Side-chain changes in a minibinder against an Enterobacterales signal peptidase

The target, a signal peptidase of the S26 family: MYFKSYPASYTKNDTVLVCLDDEIARWSVDHHIIAGGLGCRQSAPLLKKIVATEGDRVTVTHKGIVVNDVLVPNTAPIARKIKQWNIIDREILLKPTEYIVVANQNNLSFDSRYFGVVTDRNITAKIRPFYLFD

The starting binder, 74 residues long: MKRKNGERLTIYVLPKPDGLVDLFFEFEGGSVVSVRASKADQDELVKLAVRARNLDELVELVRANPKFRIIGLN

In silico complex, binder last:
């Protein structure tokens, strides 16, 4: 029995581990976009940051992911070999359990700019930095 | 902590059942390698990562040591 009976309360700027749905994950591994491996059924988990949660308005434009009219830096979907799995080409309002995730320190990140909304079914853990080495 | 030779490195730790741990090594620019090890070997793995200048070098060091298992690279 699986049950999300309490708020799975991921908030903006949480770092999370994400397992993509099987079809997307399998394609992504086969096309060398992400690593196959342990942790998810089809792949290694992805390490991403939450930038939008329930109640946020979101769209993805050629300039990137826009949350509540603010562009998230370095999120333009520029990678030519990456399939656009779930396009948010008009503004949506995020529902409970829905999130937008990025790793936008990398302008080539495979994240919500290509695969759209992830839910609490996709998020397997919240993690925090244990060590920082500058 | 300060690094003398190499990219900025952020290390995340995820405990696993049966005395295992998954470590995620995020380098400057957002590239990540993840490695599974025993909890007892966690400190050794961290020390190895601190010596690596970048993700590619860490991958080489980890692959040379069979007690560590790369579980992800992206």
């Amino acid at each position: 029995m699986y049950f999300k009976s309490y708020p799975a309360s991921y908030t903006k700027n949480d770092t999370v581990l994400v397992c993509l749905d099987d079809e997307i994950a399998r394609w992504s591994v086969d096309h060398h976009i992400i690593a196959g491996g342990l942790g998810c059924r089809q792949s290694a988990p992805l390490l991403k940051k939450i930038v939008a949660t329930e109640g946020d308005r979101v769209t993805v434009t050629h300039k990137g992911i826009v949350v509540n009219d603010v562009l998230v830096p370095n999120t333009a979907p520029i990678a030519r070999k990456i399939k656009q799995w779930n396009i948010i080409d008009r503004e949506i309002l995020l529902k409970p359990t829905e999130y937008i995730v990025v790793a936008n320190q990398n302008n080539l990140s495979f994240d919500s700019r290509y695969f759209g909304v992830v839910t609490d079914r996709n998020i397997t853990a919240k993690i925090r930095p244990f060590y920082l080495f500058d | 902590m300060k690094r003398k030779n190499g990219e900025r490195l952020t290390i995340y730790v995820l405990p696993k059942p049966d005395g295992l741990v998954d470590l995620f090594f995020e380098f400057e620019g957002g590239s990540v390698v993840s490695v599974r090890a025993s909890k007892a070997d966690q400190d050794e793995l961290v020390k190895l990562a601190v010596r690596a200048r970048n993700l590619d070098e860490l991958v080489e060091l980890v692959r040379a040591n069979p007690k560590f298992r790369i579980i992800g690279l992206n």

The binder's first strand pairs with the target backbone at Phe130, Tyr131 and Phe133, while its helix rests against the latter two side chains. Its second strand lies over a neighbouring hydrophobic patch of target Leu17, Pro45 and Leu47. Residues not marked as the target's belong to the binder. All structures and changes in binding described here are computed, and none has been checked by experiment. Each mutant is compared with the baseline, the best design so far.

The first mutant has arginine in place of Lys2, isoleucine in place of Arg3, alanine in place of Leu14 and serine in place of Val46, and it ranks worse. It cannot be placed reliably on the target. Arg3 lay against target Phe133 and Asp134, and Val46 against target Tyr131, a ring that small, polar serine would probably cover poorly.

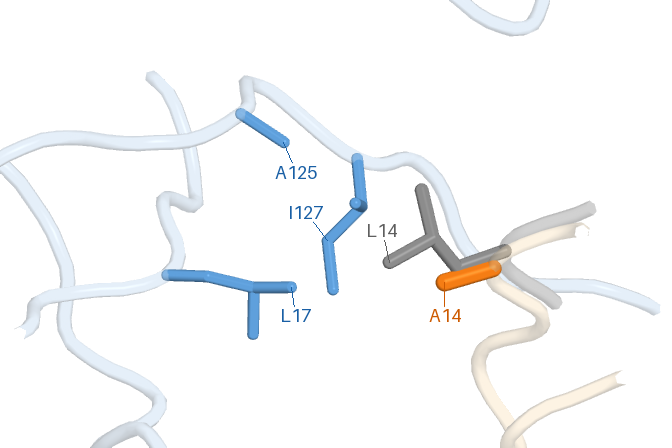
Alanine in place of Leu14, with the old side chain gray, the new one orange, and target Leu17, Ala125 and Ile127 blue. The close-ups each come from a single predicted structure, whose polar contacts are dashed; the text counts only contacts that most of the models share.

Isoleucine in place of Thr10, alanine in place of Tyr12, glutamate in place of Asp43 and threonine in place of Ala52 give a large predicted loss. The binding arrangement becomes uncertain. In the baseline, Tyr12 reaches from the first strand to target Thr15, Leu47, Ile127, Arg128 and Pro129, a surface that alanine's methyl group is unlikely to span.

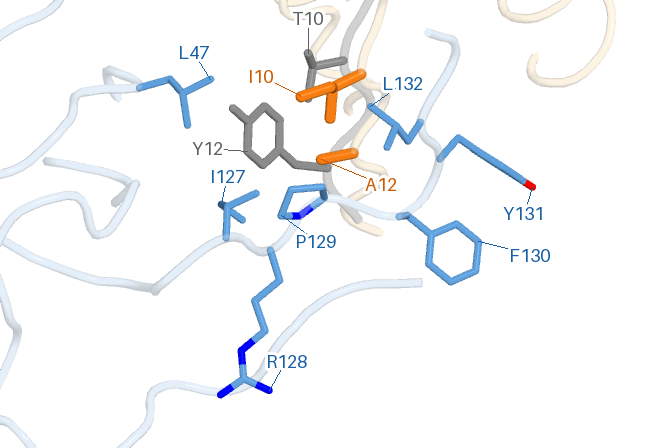
Alanine in place of Tyr12 and isoleucine in place of Thr10, with target Leu47 and Ile127 through Leu132.

With tryptophan in place of Arg8 and glutamine in place of Gly29, both in loops, the predicted effect is negative. No dependable structure emerges. Tryptophan may forfeit a charge attraction between Arg8 and target Asp134, and glutamine may strain a loop suited to glycine.

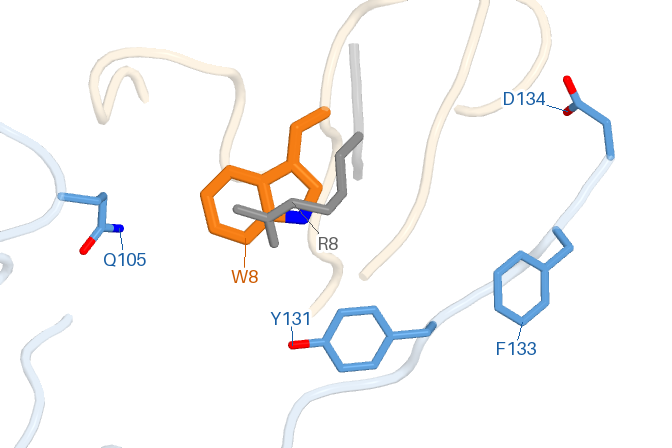
Tryptophan in place of Arg8, with target Gln105, Tyr131, Phe133 and Asp134.

Histidine in place of Leu14 and isoleucine in place of Leu73 leave the ranking about level, and the baseline stays. His14 settles against target Leu17, which leucine only grazed, while position 73 on the fourth strand loses a marginal contact with target Ala35.

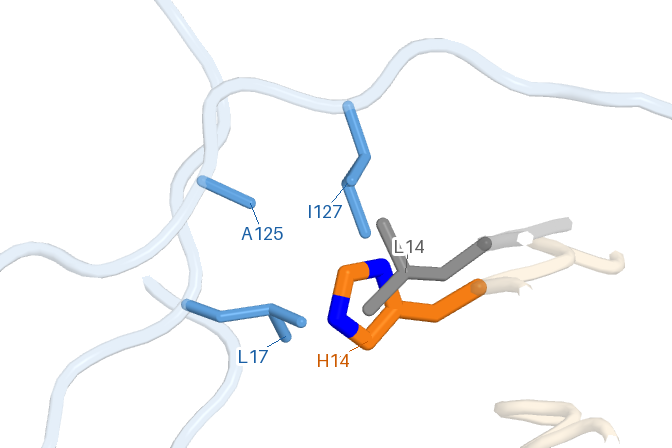
Histidine in place of Leu14, beside target Leu17, Ala125 and Ile127.

Leucine in place of Arg3 with aspartate in place of Gly30 is predicted to destabilize the complex. Leu3 leaves target Phe133 and Asp134, and Met1 loses its backbone hydrogen bond to the latter. Ser31 gains a hydrogen bond to target Asn106 and Val46 reaches target Phe133, but these apparently do not offset the loosened amino terminus.

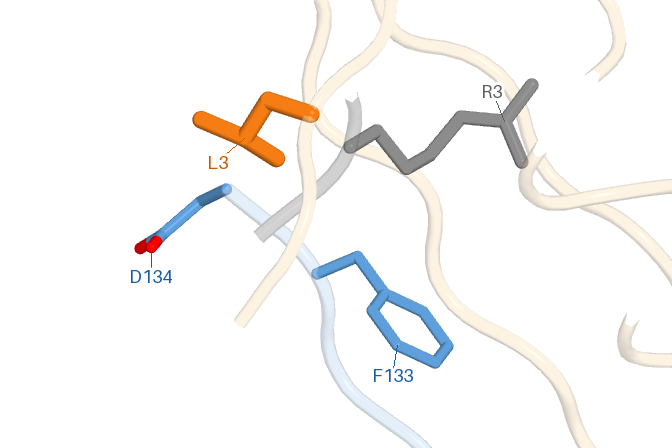
Leucine in place of Arg3, with target Phe133 and Asp134.

A mutant with histidine in place of Tyr12 and glutamate in place of Val50 ranks far worse. Its placement is unresolved. The smaller, more polar histidine may fill the tyrosine's site poorly, and glutamate puts a charge where the helix met target Phe133.

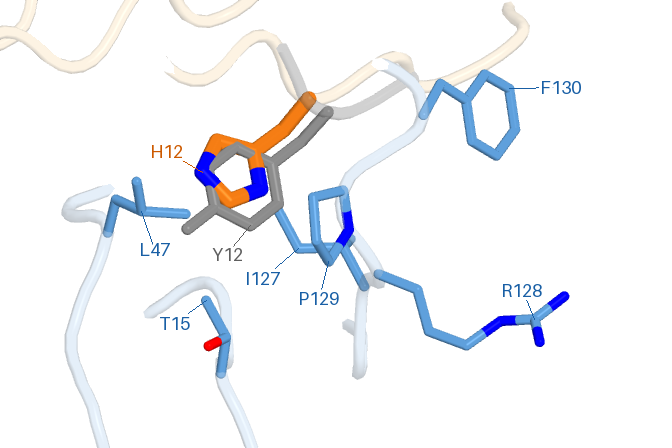
Histidine in place of Tyr12, among target Thr15, Leu47 and Ile127 through Phe130.

For leucine in place of Tyr12 and serine in place of Val50, the predicted effect is strongly negative. Again there is no trustworthy structure. Hydrophobicity alone may not replace the tyrosine ring, although serine could equally be responsible by uncovering target Phe133.

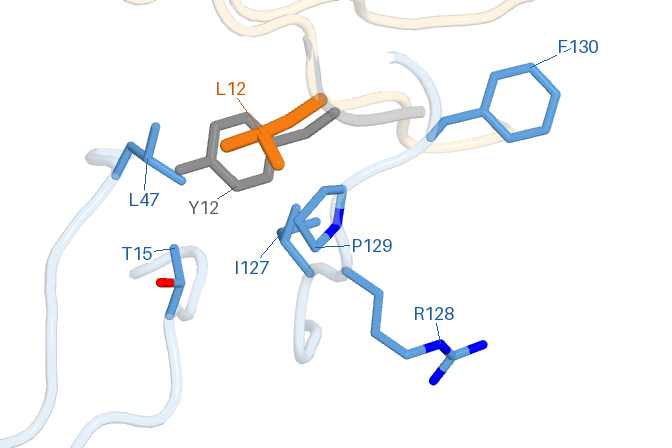
Leucine in place of Tyr12, among target Thr15, Leu47 and Ile127 through Phe130.

Leucine in place of Met1, phenylalanine in place of Leu9, tyrosine in place of Asp43 and leucine in place of Val50 bring a predicted loss. Met1, Leu9 and Val50 all gathered around target Phe133. Bulkier replacements may crowd that ring, though the new geometry is uncertain.

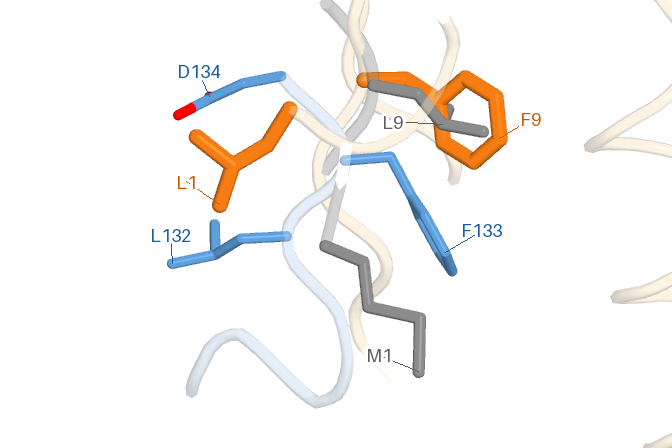
Leucine in place of Met1 and phenylalanine in place of Leu9, overlaid on the baseline's pose beside target Leu132, Phe133 and Asp134.

Tyrosine in place of Leu9, methionine in place of Thr10, phenylalanine in place of Leu14 and glutamate in place of Arg69 are predicted to destabilize the complex greatly. No clear binding mode remains. Leu9 rested on target Phe133 and Thr10 on target Pro129 and Leu132, so enlarging both may disturb the strand pairing.

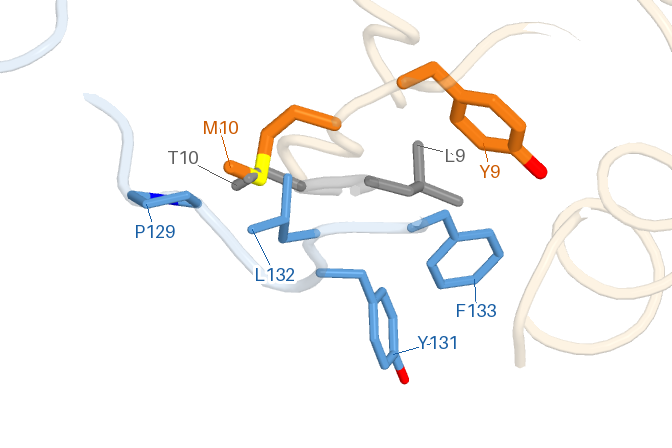
Methionine in place of Thr10 and tyrosine in place of Leu9, with target Pro129 and Tyr131 through Phe133.

Tyrosine in place of Phe24 and glutamine in place of Asn74 give a large predicted gain. Asn74 only skimmed the surface, whereas Gln74, one methylene longer, hydrogen-bonds to the backbone of target Pro45 and Leu47 and lies against target Leu46. On the second strand, Tyr24 keeps target Leu17 but leaves target Pro45 and Leu47, the latter now met by Glu26 and Val32. Glutamine's reach is a plausible cause, though neither mutation is tested alone. Both enter the baseline.

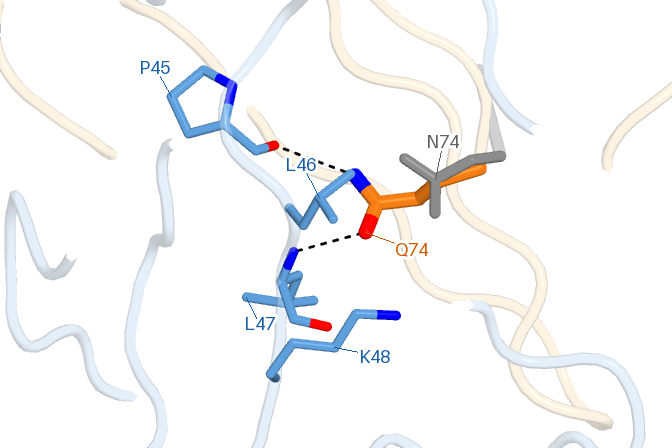
Glutamine in place of Asn74, with target Pro45 through Lys48.

Valine in place of Ile11, histidine in place of Leu14, alanine in place of Ser34 and isoleucine in place of Leu73 are predicted to stabilize the complex. Val11 preserves the strand pairing and the contacts with target Tyr131 and Phe133, and Ile73 keeps a backbone bond to target Ala35 present in the baseline. His14 adds target Ala125, and Ile71 gains target Ala44. This extra packing may help, but the same mutations at 14 and 73 were neutral as a pair earlier. All four are carried forward.

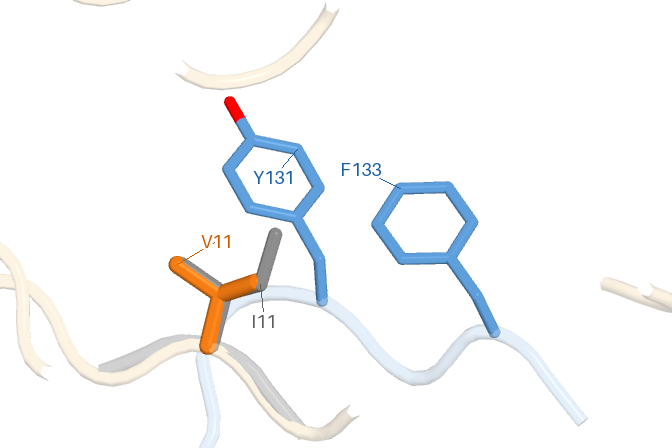
Valine in place of Ile11, beside target Tyr131 and Phe133.

With threonine in place of Gly29 and histidine in place of Arg69, the predicted effect is neutral, and neither is kept. Position 29 still only brushes target Gln105 and Asn106. His69 lets go of target Leu38, and Met1 loses its backbone bond to target Leu132, at no evident cost.

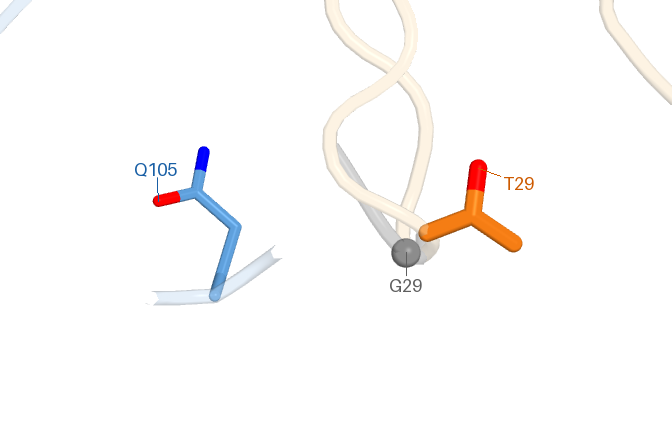
Threonine in place of Gly29, near target Gln105.

The mutant with phenylalanine in place of His14 and leucine in place of Tyr24 ranks far worse. Phe14 touches the same residues as histidine, so its contacts explain little. Leu24 shifts from target Leu17 to target Leu47, and Ile71 loses target Ala44, suggesting that the tyrosine may help seat the sheet.

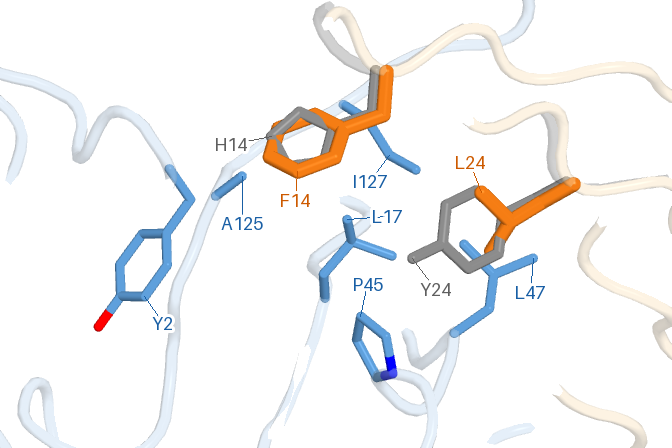
Phenylalanine in place of His14 and leucine in place of Tyr24, with target Leu17, Pro45, Leu47, Ala125 and Ile127.

Serine in place of Glu26 and isoleucine in place of Arg69 produce little predicted change, so the baseline stands. The short serine gives up a hydrogen bond to target Gln105 and packing against target Leu47, while Ile69 loses target Leu38. These contacts appear dispensable.

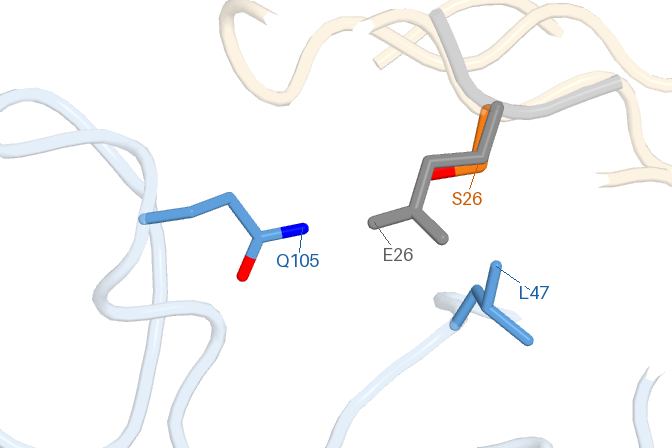
Serine in place of Glu26, with target Leu47 and Gln105.

Leucine in place of Arg3, lysine in place of Tyr12, methionine in place of Ile71 and lysine in place of Ile73 bring a large predicted loss. The complex cannot be modelled with confidence. Lys12 would put a charge into a largely hydrophobic site, and the fourth-strand mutations may unsettle backbone bonds to target Leu38 and Ala35.

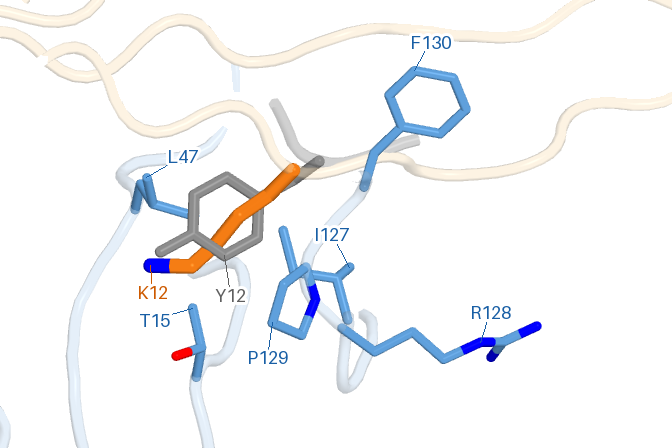
Lysine in place of Tyr12, among target Thr15, Leu47 and Ile127 through Phe130.

Phenylalanine in place of Arg3 with tyrosine in place of Ala34 is predicted to destabilize the complex greatly. Phe3 loses target Phe133. From the third strand, Tyr34 hydrogen-bonds to the backbone of target Pro45 and Leu47, apparently competing with Gln74, which loses its bond to that proline. His14 also parts from target Ala125, and Ile71 from target Ala44.

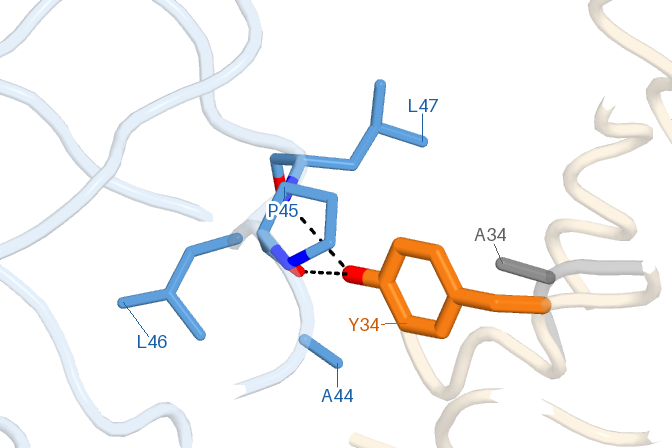
Tyrosine in place of Ala34, with target Ala44 through Leu47.

A mutant with aspartate in place of Asn5 and arginine in place of Lys39 ranks about the same and is not adopted. Neither the loop position nor the helix position holds a lasting contact with the target, before or after. Lys2 loses target Asp134 with no apparent penalty.

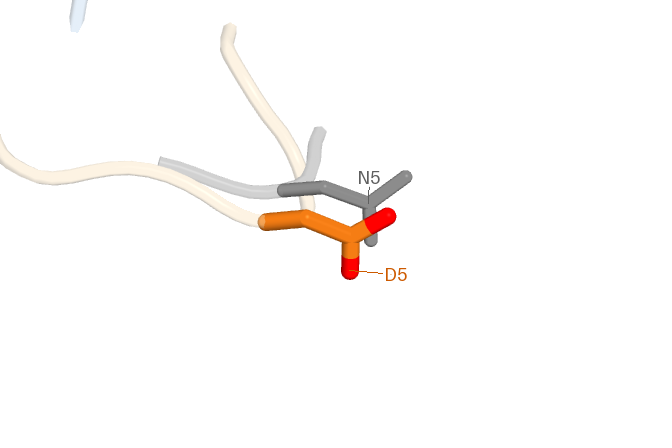
Aspartate in place of Asn5, with no target residue near enough to draw.

The best design overall carries Val11, His14, Tyr24, Ala34, Ile73 and Gln74. It ranks far better than the start, and its interface is predicted with confidence.

Its sequence is: MKRKNGERLTVYVHPKPDGLVDLYFEFEGGSVVAVRASKADQDELVKLAVRARNLDELVELVRANPKFRIIGIQ

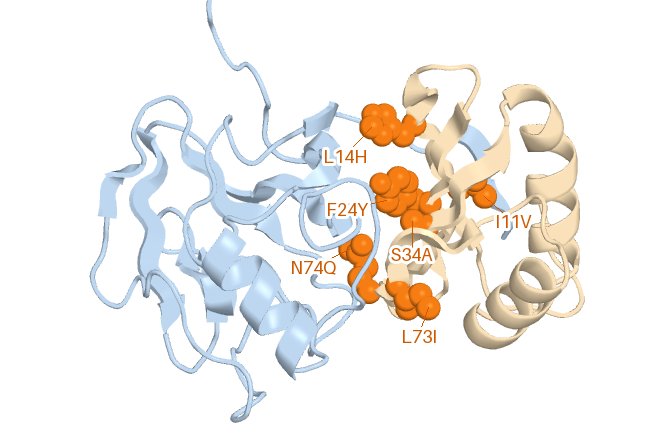
The final complex, with the target pale blue, the binder pale orange and the side chains that differ from the start as orange spheres.

The predictions favor a binder that pairs backbone to backbone with this target in two places, through Met1, Leu9 and Val11 along target residues 130 to 134, and through Ile71 and Ile73 at target Leu38 and Ala35. They favor moderately sized aliphatic side chains at 9, 11, 46 and 50 around target Tyr131 and Phe133, tyrosine at 12, and arginines at 3 and 8 near the target's acidic end. His14 and Tyr24 suit target Leu17, while glutamine at 74 reaches the backbone of target Pro45 and Leu47, with a small residue at 34 leaving it room. Positions 5, 26, 39 and 69 appear more tolerant.

Because every mutant combines mutations, these assignments remain inferences. With that limit, the predictions argue against replacing Tyr12 or Arg3, putting polar residues on the helix face that covers the target's rings, enlarging Leu9 and Thr10, pairing phenylalanine at 14 with leucine at 24, or adding bulk at 34.